The target is small ribosomal subunit protein uS17 from Gammaproteobacteria.

Target sequence: MSQTKVNRTLMGRVISNKMDKTINVSIERKVKHPKYGKYLKRSSKILAHDPENQCQEGDTVIIQEGRPISKHKAWSLVQVVVKSINQQPVPEETVE

Starting minibinder sequence: SPNMSPAERAEFRRKRARMLRAIIPHQRKESVKIIRDNELSKRFVEGVFDYYMSKLRREAAGIDSVDGVLAAIDNVLWDFYYVIEEREREQNQ

Predicted complex (target, then binder):
Amino acid sequence: MSQTKVNRTLMGRVISNKMDKTINVSIERKVKHPKYGKYLKRSSKILAHDPENQCQEGDTVIIQEGRPISKHKAWSLVQVVVKSINQQPVPEETVE
Amino acid sequence: SPNMSPAERAEFRRKRARMLRAIIPHQRKESVKIIRDNELSKRFVEGVFDYYMSKLRREAAGIDSVDGVLAAIDNVLWDFYYVIEEREREQNQ
Repeated sequence: MSQTKVNRTLMGRVISNKMDKTINVSIERKVKHPKYGKYLKRSSKILAHDPENQCQEGDTVIIQEGRPISKHKAWSLVQVVVKSINQQPVPEETVE
Repeated sequence: SPNMSPAERAEFRRKRARMLRAIIPHQRKESVKIIRDNELSKRFVEGVFDYYMSKLRREAAGIDSVDGVLAAIDNVLWDFYYVIEEREREQNQ
């Protein structure tokens, strides 16, 4: 019985880049509530491979499902779409 | 939103445009792979793609936040994959 050969694509926000070559990406979508019929926002978190460590927290990225990189990581970075601007690692207020 | 300065609104519109300019061509290339890899009808897959990307463009135009645009994109992608995978399952019965 063959598996579906569709690699899914998602767009999300990087919420962590603390692991080497790995980003944690927040994915949001609206899901209809089964009881009330109203749409609710749902968040999911996906680990994705970032082999060049090019992402920063707050970046908007495209990730794509593929063959597992490890037993817990089957998504990979496709591209960084909007970079988070982190011009001030130390906020200006801390100077005085 | 009415609370954004003109500069902030311009920056948001640029971000929204970058997000759409990135995801739509990417998903078009993925549609070519989906057709090839699953032996699905080109006409069917391209029709589904065109429908959902048009829907995304219309919905994104009314959205005032990056998080809202992300949700719209991912909802459309989820629906796209659902329709494609249903056809693939029917084909393989």

All structures and outcomes here are computed rather than measured, so real binding may differ.

Would A22F with E30Y strengthen how the binder grips the target? No, the predicted grip is far weaker. In the starting binder's first helix, Ala22 rests against target Val81 and Glu30 hydrogen-bonds to target Gln64. With aromatic rings at both positions, the binder has no reliable placement. Crowding and a lost hydrogen bond are both plausible causes, but the two substitutions cannot be judged separately.

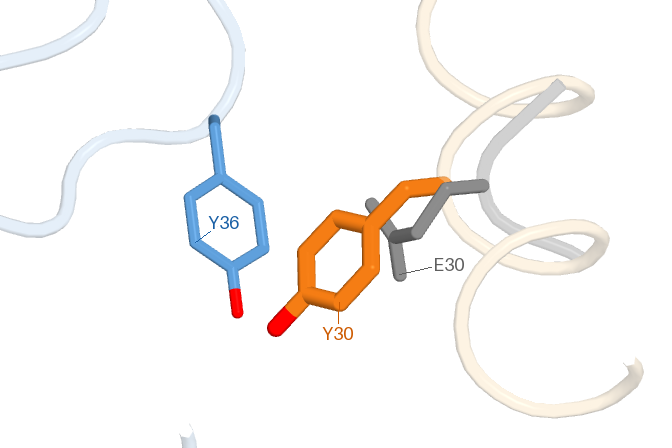
E30Y is shown near target Tyr36 with the old binder laid onto the new pose, the old side chain in gray, the new one in orange and the target in blue. Throughout, dashed lines are the polar contacts of just the one model drawn; the discussion ignores those that don't recur across predictions.

In which direction does affinity move with K15L and A22K? Sharply downward, in the prediction. In the parent sequence, meaning the best design so far, Lys15 and Ala22 lie against Val82 and Val81 of a target strand. The variant's pose is too uncertain to interpret. A long, charged lysine may fit poorly where alanine meets valine, although K15L could also contribute.

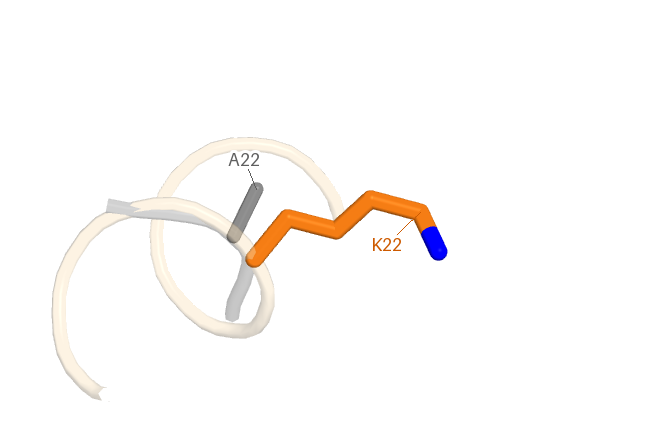
A22K is shown with the old binder laid onto the new pose.

Does the variant with D37A and D67P hold on to the target more tightly? Seemingly not; its modelled grip loosens greatly. Binder Asp37, in the first helix, touches target Lys5, while Asp67, in the third, forms a salt bridge with target Arg13. No trustworthy complex emerges once both are replaced. Proline cannot keep that bridge and may disturb the helix, but its share of the loss is unknown.

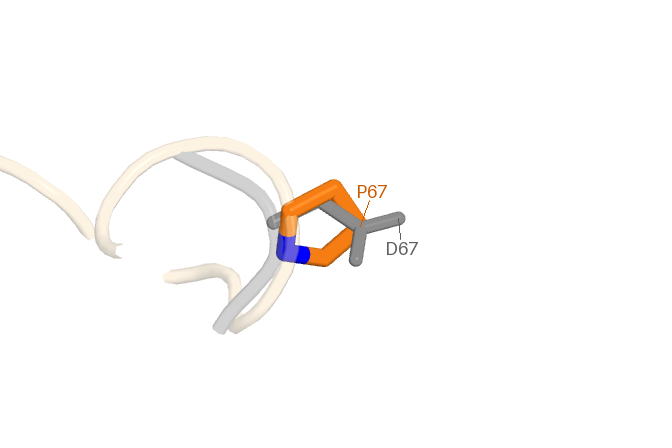
D67P is shown with the old binder superimposed on the new pose.

You need a binder at least as good as the parent sequence. Does N75Q clear that bar? No, it is predicted to fall short. Asn75, on the binder's third helix, nestles against target Arg29 and Lys30 and hydrogen-bonds to the Lys30 backbone. Gln75 only grazes target Lys30 and Val31. Both side chains end in an amide, so the extra methylene probably carries that group out of bonding position.

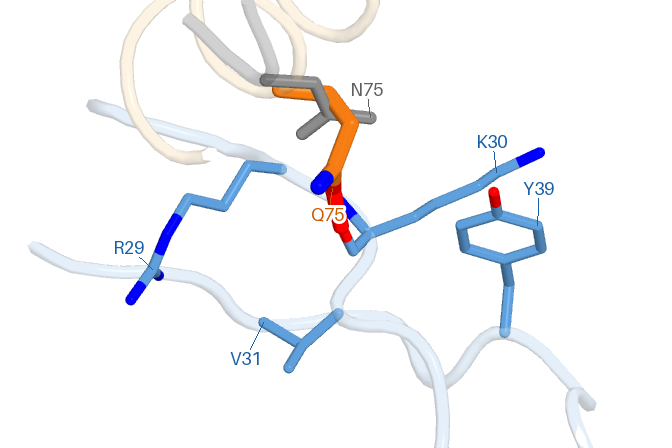
N75Q is shown with target Arg29, Lys30, Val31 and Tyr39.

Can you predict the direction in which D74P shifts affinity? Downward; computed affinity drops. Binder Asp74, midway along the third helix, contacts target Leu10 and Met11 and hydrogen-bonds to the Met11 backbone. Pro74 touches target Ile27 and Glu28 instead. Binder Leu70 gains contact with target Arg13, but binder His26 loses its hydrogen bond to target Thr9. Proline has no polar side chain to offer the strand, and it may also bend the helix.

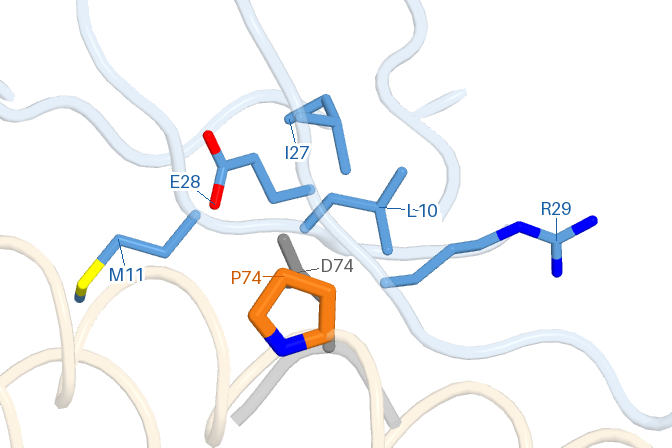
D74P is shown among target Leu10, Met11, Ile27, Glu28 and Arg29.

Would M19L with L70N strengthen the binder's grip? No, the pair is expected to weaken it severely. Binder Met19 touches target Met11, Thr60 and Val81, and binder Leu70 covers target Met11 and Gly12, so two helices close around the same methionine. The variant finds no dependable pose. A polar asparagine may suit this greasy patch badly, and a branched leucine may lack the reach of Met19.

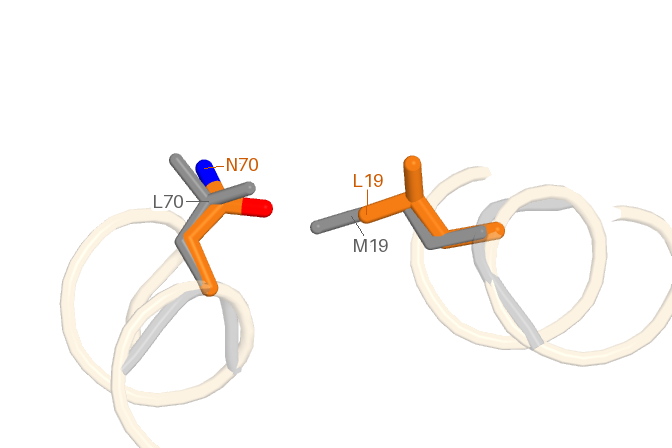
M19L and L70N are shown with the old binder overlaid on the new pose.

Which way does affinity move with Y81D? Downward, by prediction. Tyr81, on the binder's third helix, lies across target Val6, Arg8 and Thr9 and hydrogen-bonds to both the backbone and side chain of Thr9. Asp81 still touches Val6 and Arg8 but loses Thr9 altogether. A negative charge near the arginine apparently cannot replace the reach of the ring and its hydroxyl.

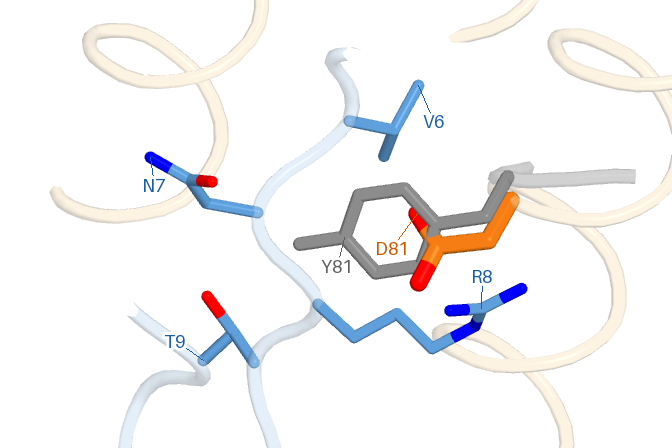
Y81D is shown with target Val6, Asn7, Arg8 and Thr9.

Does the variant with D67E and E88N hold the target more tightly? Seemingly yes; predicted binding improves, and this becomes the parent sequence. Binder Glu67 keeps the salt bridge to target Arg13 without Asp67's close approach to the negative target Glu28. Near the end of the third helix, Asn88 settles against target Thr4, which Glu88 only brushes. Less repulsion, closer packing or both could account for the gain.

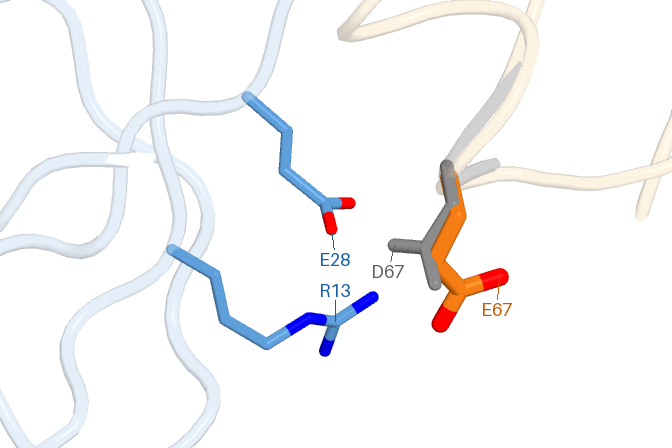
D67E is shown with target Arg13 and Glu28.

Is the variant with R18P and L77F at least as good as the parent sequence? No, its computed binding falls far short. Binder Arg18 leans on target Val81, which Pro18 scarcely reaches. Binder Leu77 touches target Thr9 and Leu10, whereas Phe77 keeps only Thr9. Binder Met19 and Asp74 also lose their packing against target Val81 and Met11, respectively, and binder Tyr81 loses a hydrogen bond to Thr9. A proline within the first helix or a bulkier ring on the third could shift the whole binding face.

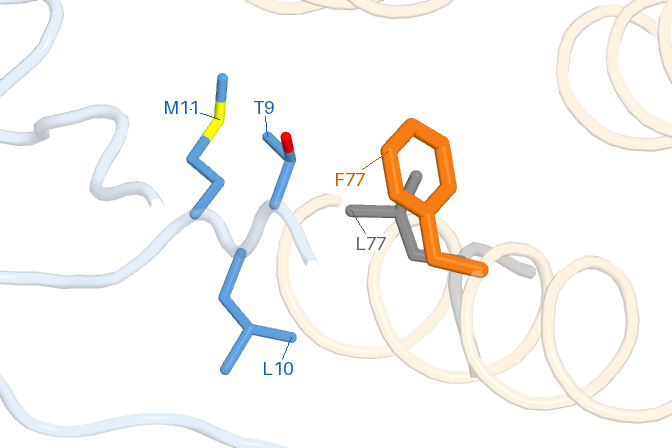
L77F is shown with target Thr9, Leu10 and Met11.

What shift in affinity would you predict for A71K with N88D? Downward; modelled affinity drops steeply. In the parent sequence, Ala71 sits at the edge of contact with target Glu28 and Arg29, and Asn88 meets target Thr4. The variant cannot be placed with any certainty. Lysine may be too large for its site, or aspartate unwelcome beside Thr4, but no reliable contacts settle the matter.

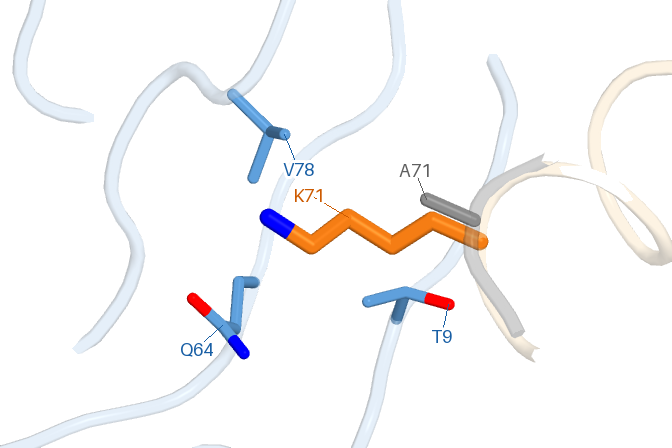
A71K is shown near target Thr9, Gln64 and Val78, with the old binder laid onto the new pose.

Would W78A strengthen how the binder grips the target? No, predicted binding stays roughly where it was, and the parent sequence is kept. Trp78, on the third helix, lies against target Arg29, while Ala78 makes no lasting contact. Binder Ala71 now meets Arg29, and binder Asn75 stops packing against target Lys30. The large ring seems dispensable, perhaps because its contact is partly replaced.

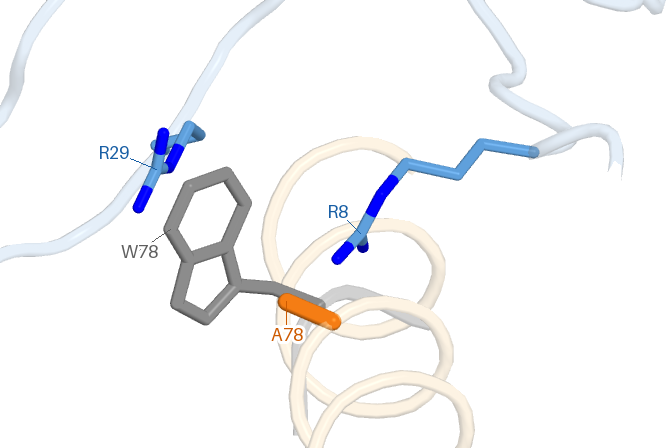
W78A is shown with target Arg8 and Arg29.

In which direction does affinity move with Y81E and E85Q? Downward, as computed. Binder Glu81 forms a salt bridge with target Arg8 but lacks the tyrosine's hydrogen bonds to target Asn7 and Thr9. Binder Gln85 gives up Glu85's bridge to Arg8 and touches target Thr4. Among other shifts, binder Trp78 reaches Arg8 and binder Glu67 loses its bridge to target Arg13. As with Y81D, an acid seems a poor substitute for tyrosine, though E85Q may add to the cost.

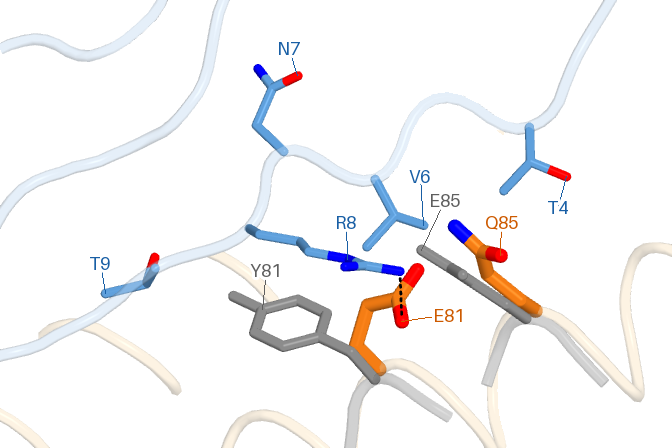
Y81E and E85Q are shown with target Thr4, Val6, Asn7, Arg8 and Thr9.

Does the variant with R18M and D74V hold on more tightly? Seemingly not; its predicted grip is much looser. In the parent sequence, Arg18 contacts target Val81 and Asp74 bonds to the backbone of target Met11. The variant has no convincing bound arrangement. Valine's side chain cannot make that hydrogen bond and is poorly suited to helices, which may matter, but R18M is not tested alone.

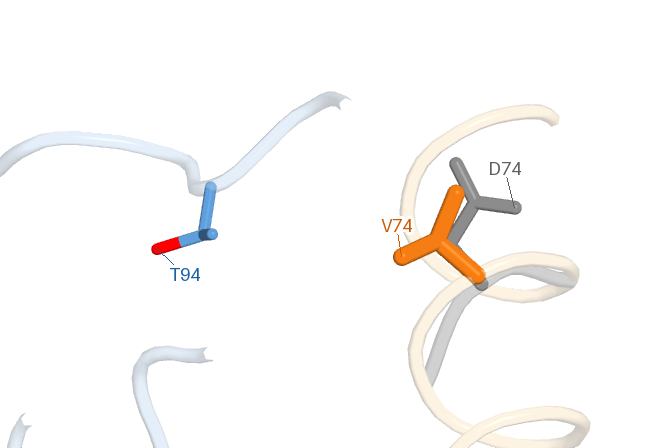
D74V is shown near target Thr94, with the old binder superimposed on the new pose.

Does N88V clear the bar set by the parent sequence? Yes, it surpasses it in predicted binding and is carried forward. Binder Val88 touches target Thr4 just as Asn88 does, and nearby binder Glu85 gains contact with target Val6. The visible change is small, but valine may offer a better nonpolar surface to the threonine's methyl group.

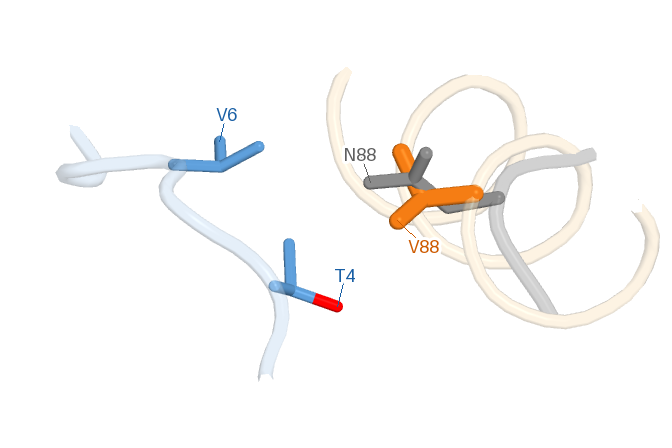
N88V is shown with target Thr4 and Val6.

Can you predict which way E85D shifts affinity? Downward; affinity is expected to drop. Binder Asp85 keeps the salt bridge to target Arg8 but loses Glu85's contact with target Val6. Hydrogen bonds from binder Gln27 to target Thr9 and from binder Tyr81 to the backbone of target Asn7 also disappear. Since the charge is unchanged, glutamate's extra length is the likely advantage.

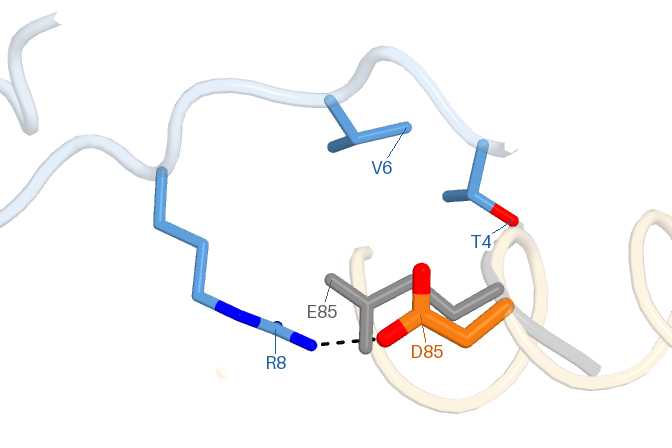
E85D is shown with target Thr4, Val6 and Arg8.

Would I23R with L77F strengthen the grip? No, the modelled grip weakens drastically. Binder Ile23, on the first helix, meets target Ile62, and binder Leu77 lies over target Thr9 and Leu10. No credible pose remains after the substitutions. Burying arginine against isoleucine is probably costly, but L77F also appears in an earlier large loss and may share responsibility.

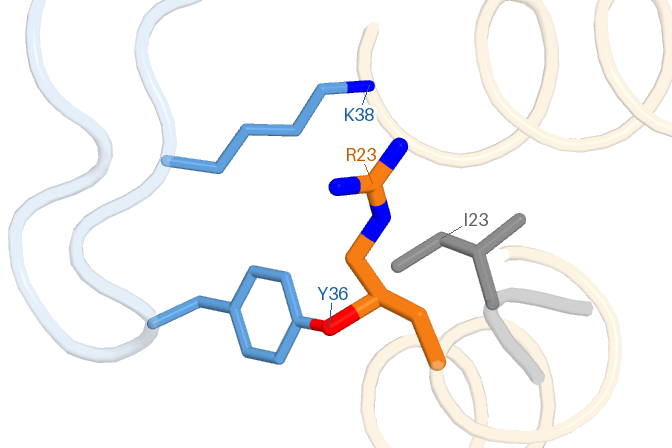
I23R is shown near target Tyr36 and Lys38, with the old binder overlaid on the new pose.

Where does affinity move with E11F and I23S? Far downward, according to the prediction. Binder Glu11 has no persistent target contact, whereas binder Ile23 presses against target Ile62. The variant's position on the target is unresolved. Losing hydrophobic contact to a small, polar serine is the simpler explanation, though an effect of Phe11 on the first helix cannot be excluded.

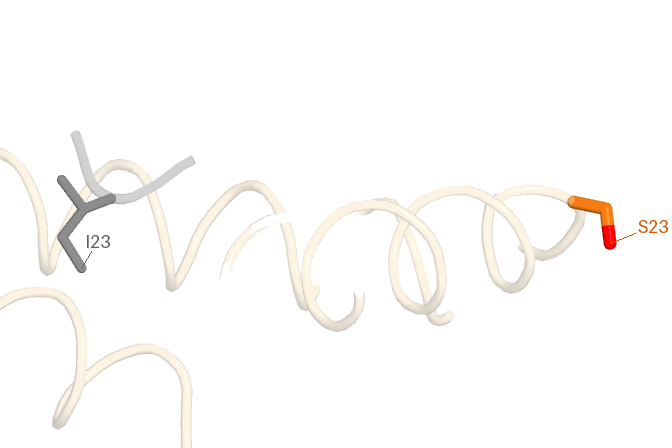
I23S is shown with the old binder laid onto the new pose.

Does the variant with D74N and Y82D hold the target more tightly? Seemingly yes; computed binding improves, and both substitutions are kept. Binder Asn74 retains the hydrogen bond to the backbone of target Met11 and adds one to the backbone of target Glu28, plausibly because an amide can donate as well as accept. Binder Asp82 forms a salt bridge with target Arg8, which Tyr82 only skims. Binder Glu67 gains a bridge to target Lys41, and both it and binder Ala71 settle against Glu28, while binder Met19 and Leu70 lose touch with target Val81 and Gly12, respectively. Either substitution, or both, could supply the gain.

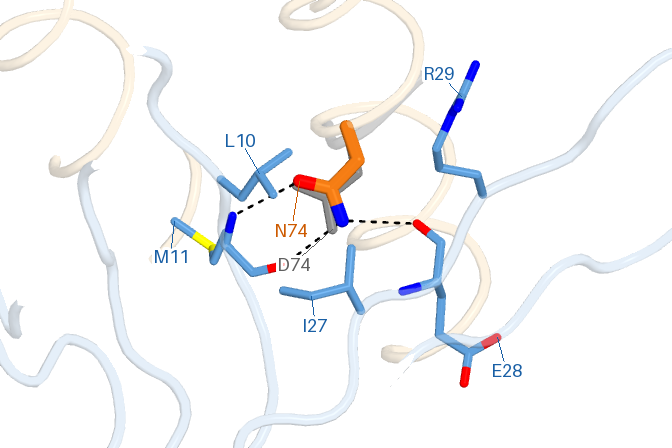
D74N is shown among target Leu10, Met11, Ile27, Glu28 and Arg29.

The best design in the series carries D67E, D74N, Y82D and E88V relative to the start. It is predicted to bind far better than the starting binder, and its interface is modelled with confidence.

Final sequence: SPNMSPAERAEFRRKRARMLRAIIPHQRKESVKIIRDNELSKRFVEGVFDYYMSKLRREAAGIDSVEGVLAAINNVLWDFYDVIEERVREQNQ

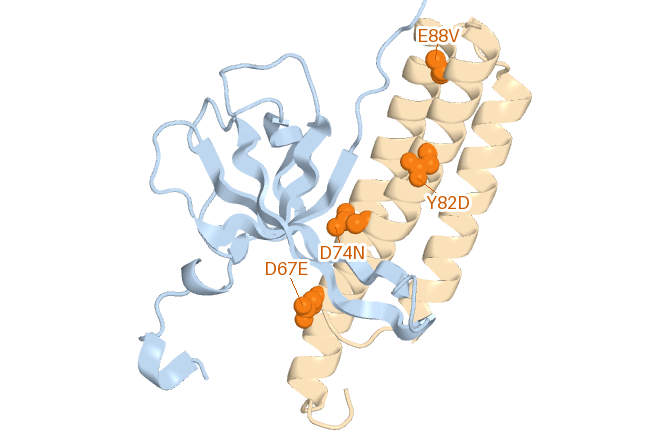
The whole final complex is shown with the target in pale blue, the binder in pale orange and the side chains that differ from the start as orange spheres.

The predictions favor a binder that lays two helices across the target's strands, with a nonpolar center. Binder Met19, Ile23, Leu70 and Ile73 surround target Met11, Leu77 covers target Thr9 and Leu10, and the small Ala22 meets target Val81. Variants that put polar, charged or bulkier residues into this group fare very badly, although all carry paired substitutions.

Around that center, the predictions favor side chains of the right length to hydrogen-bond to the target's backbone: binder Asn74 to Met11 and Glu28, binder Asn75 to Lys30, and binder Tyr81 to Asn7 and Thr9. They also favor acids facing the target's basic residues, with binder Glu67 near Arg13 or Lys41 and binder Asp82 and Glu85 beside Arg8. Valine is preferred to asparagine at binder position 88, while the ring of Trp78 appears optional. The changes to avoid, on these predictions, are proline in the contacting helices, an acid in place of Tyr81, and the seemingly mild swaps that lengthen Asn75 or shorten Glu85.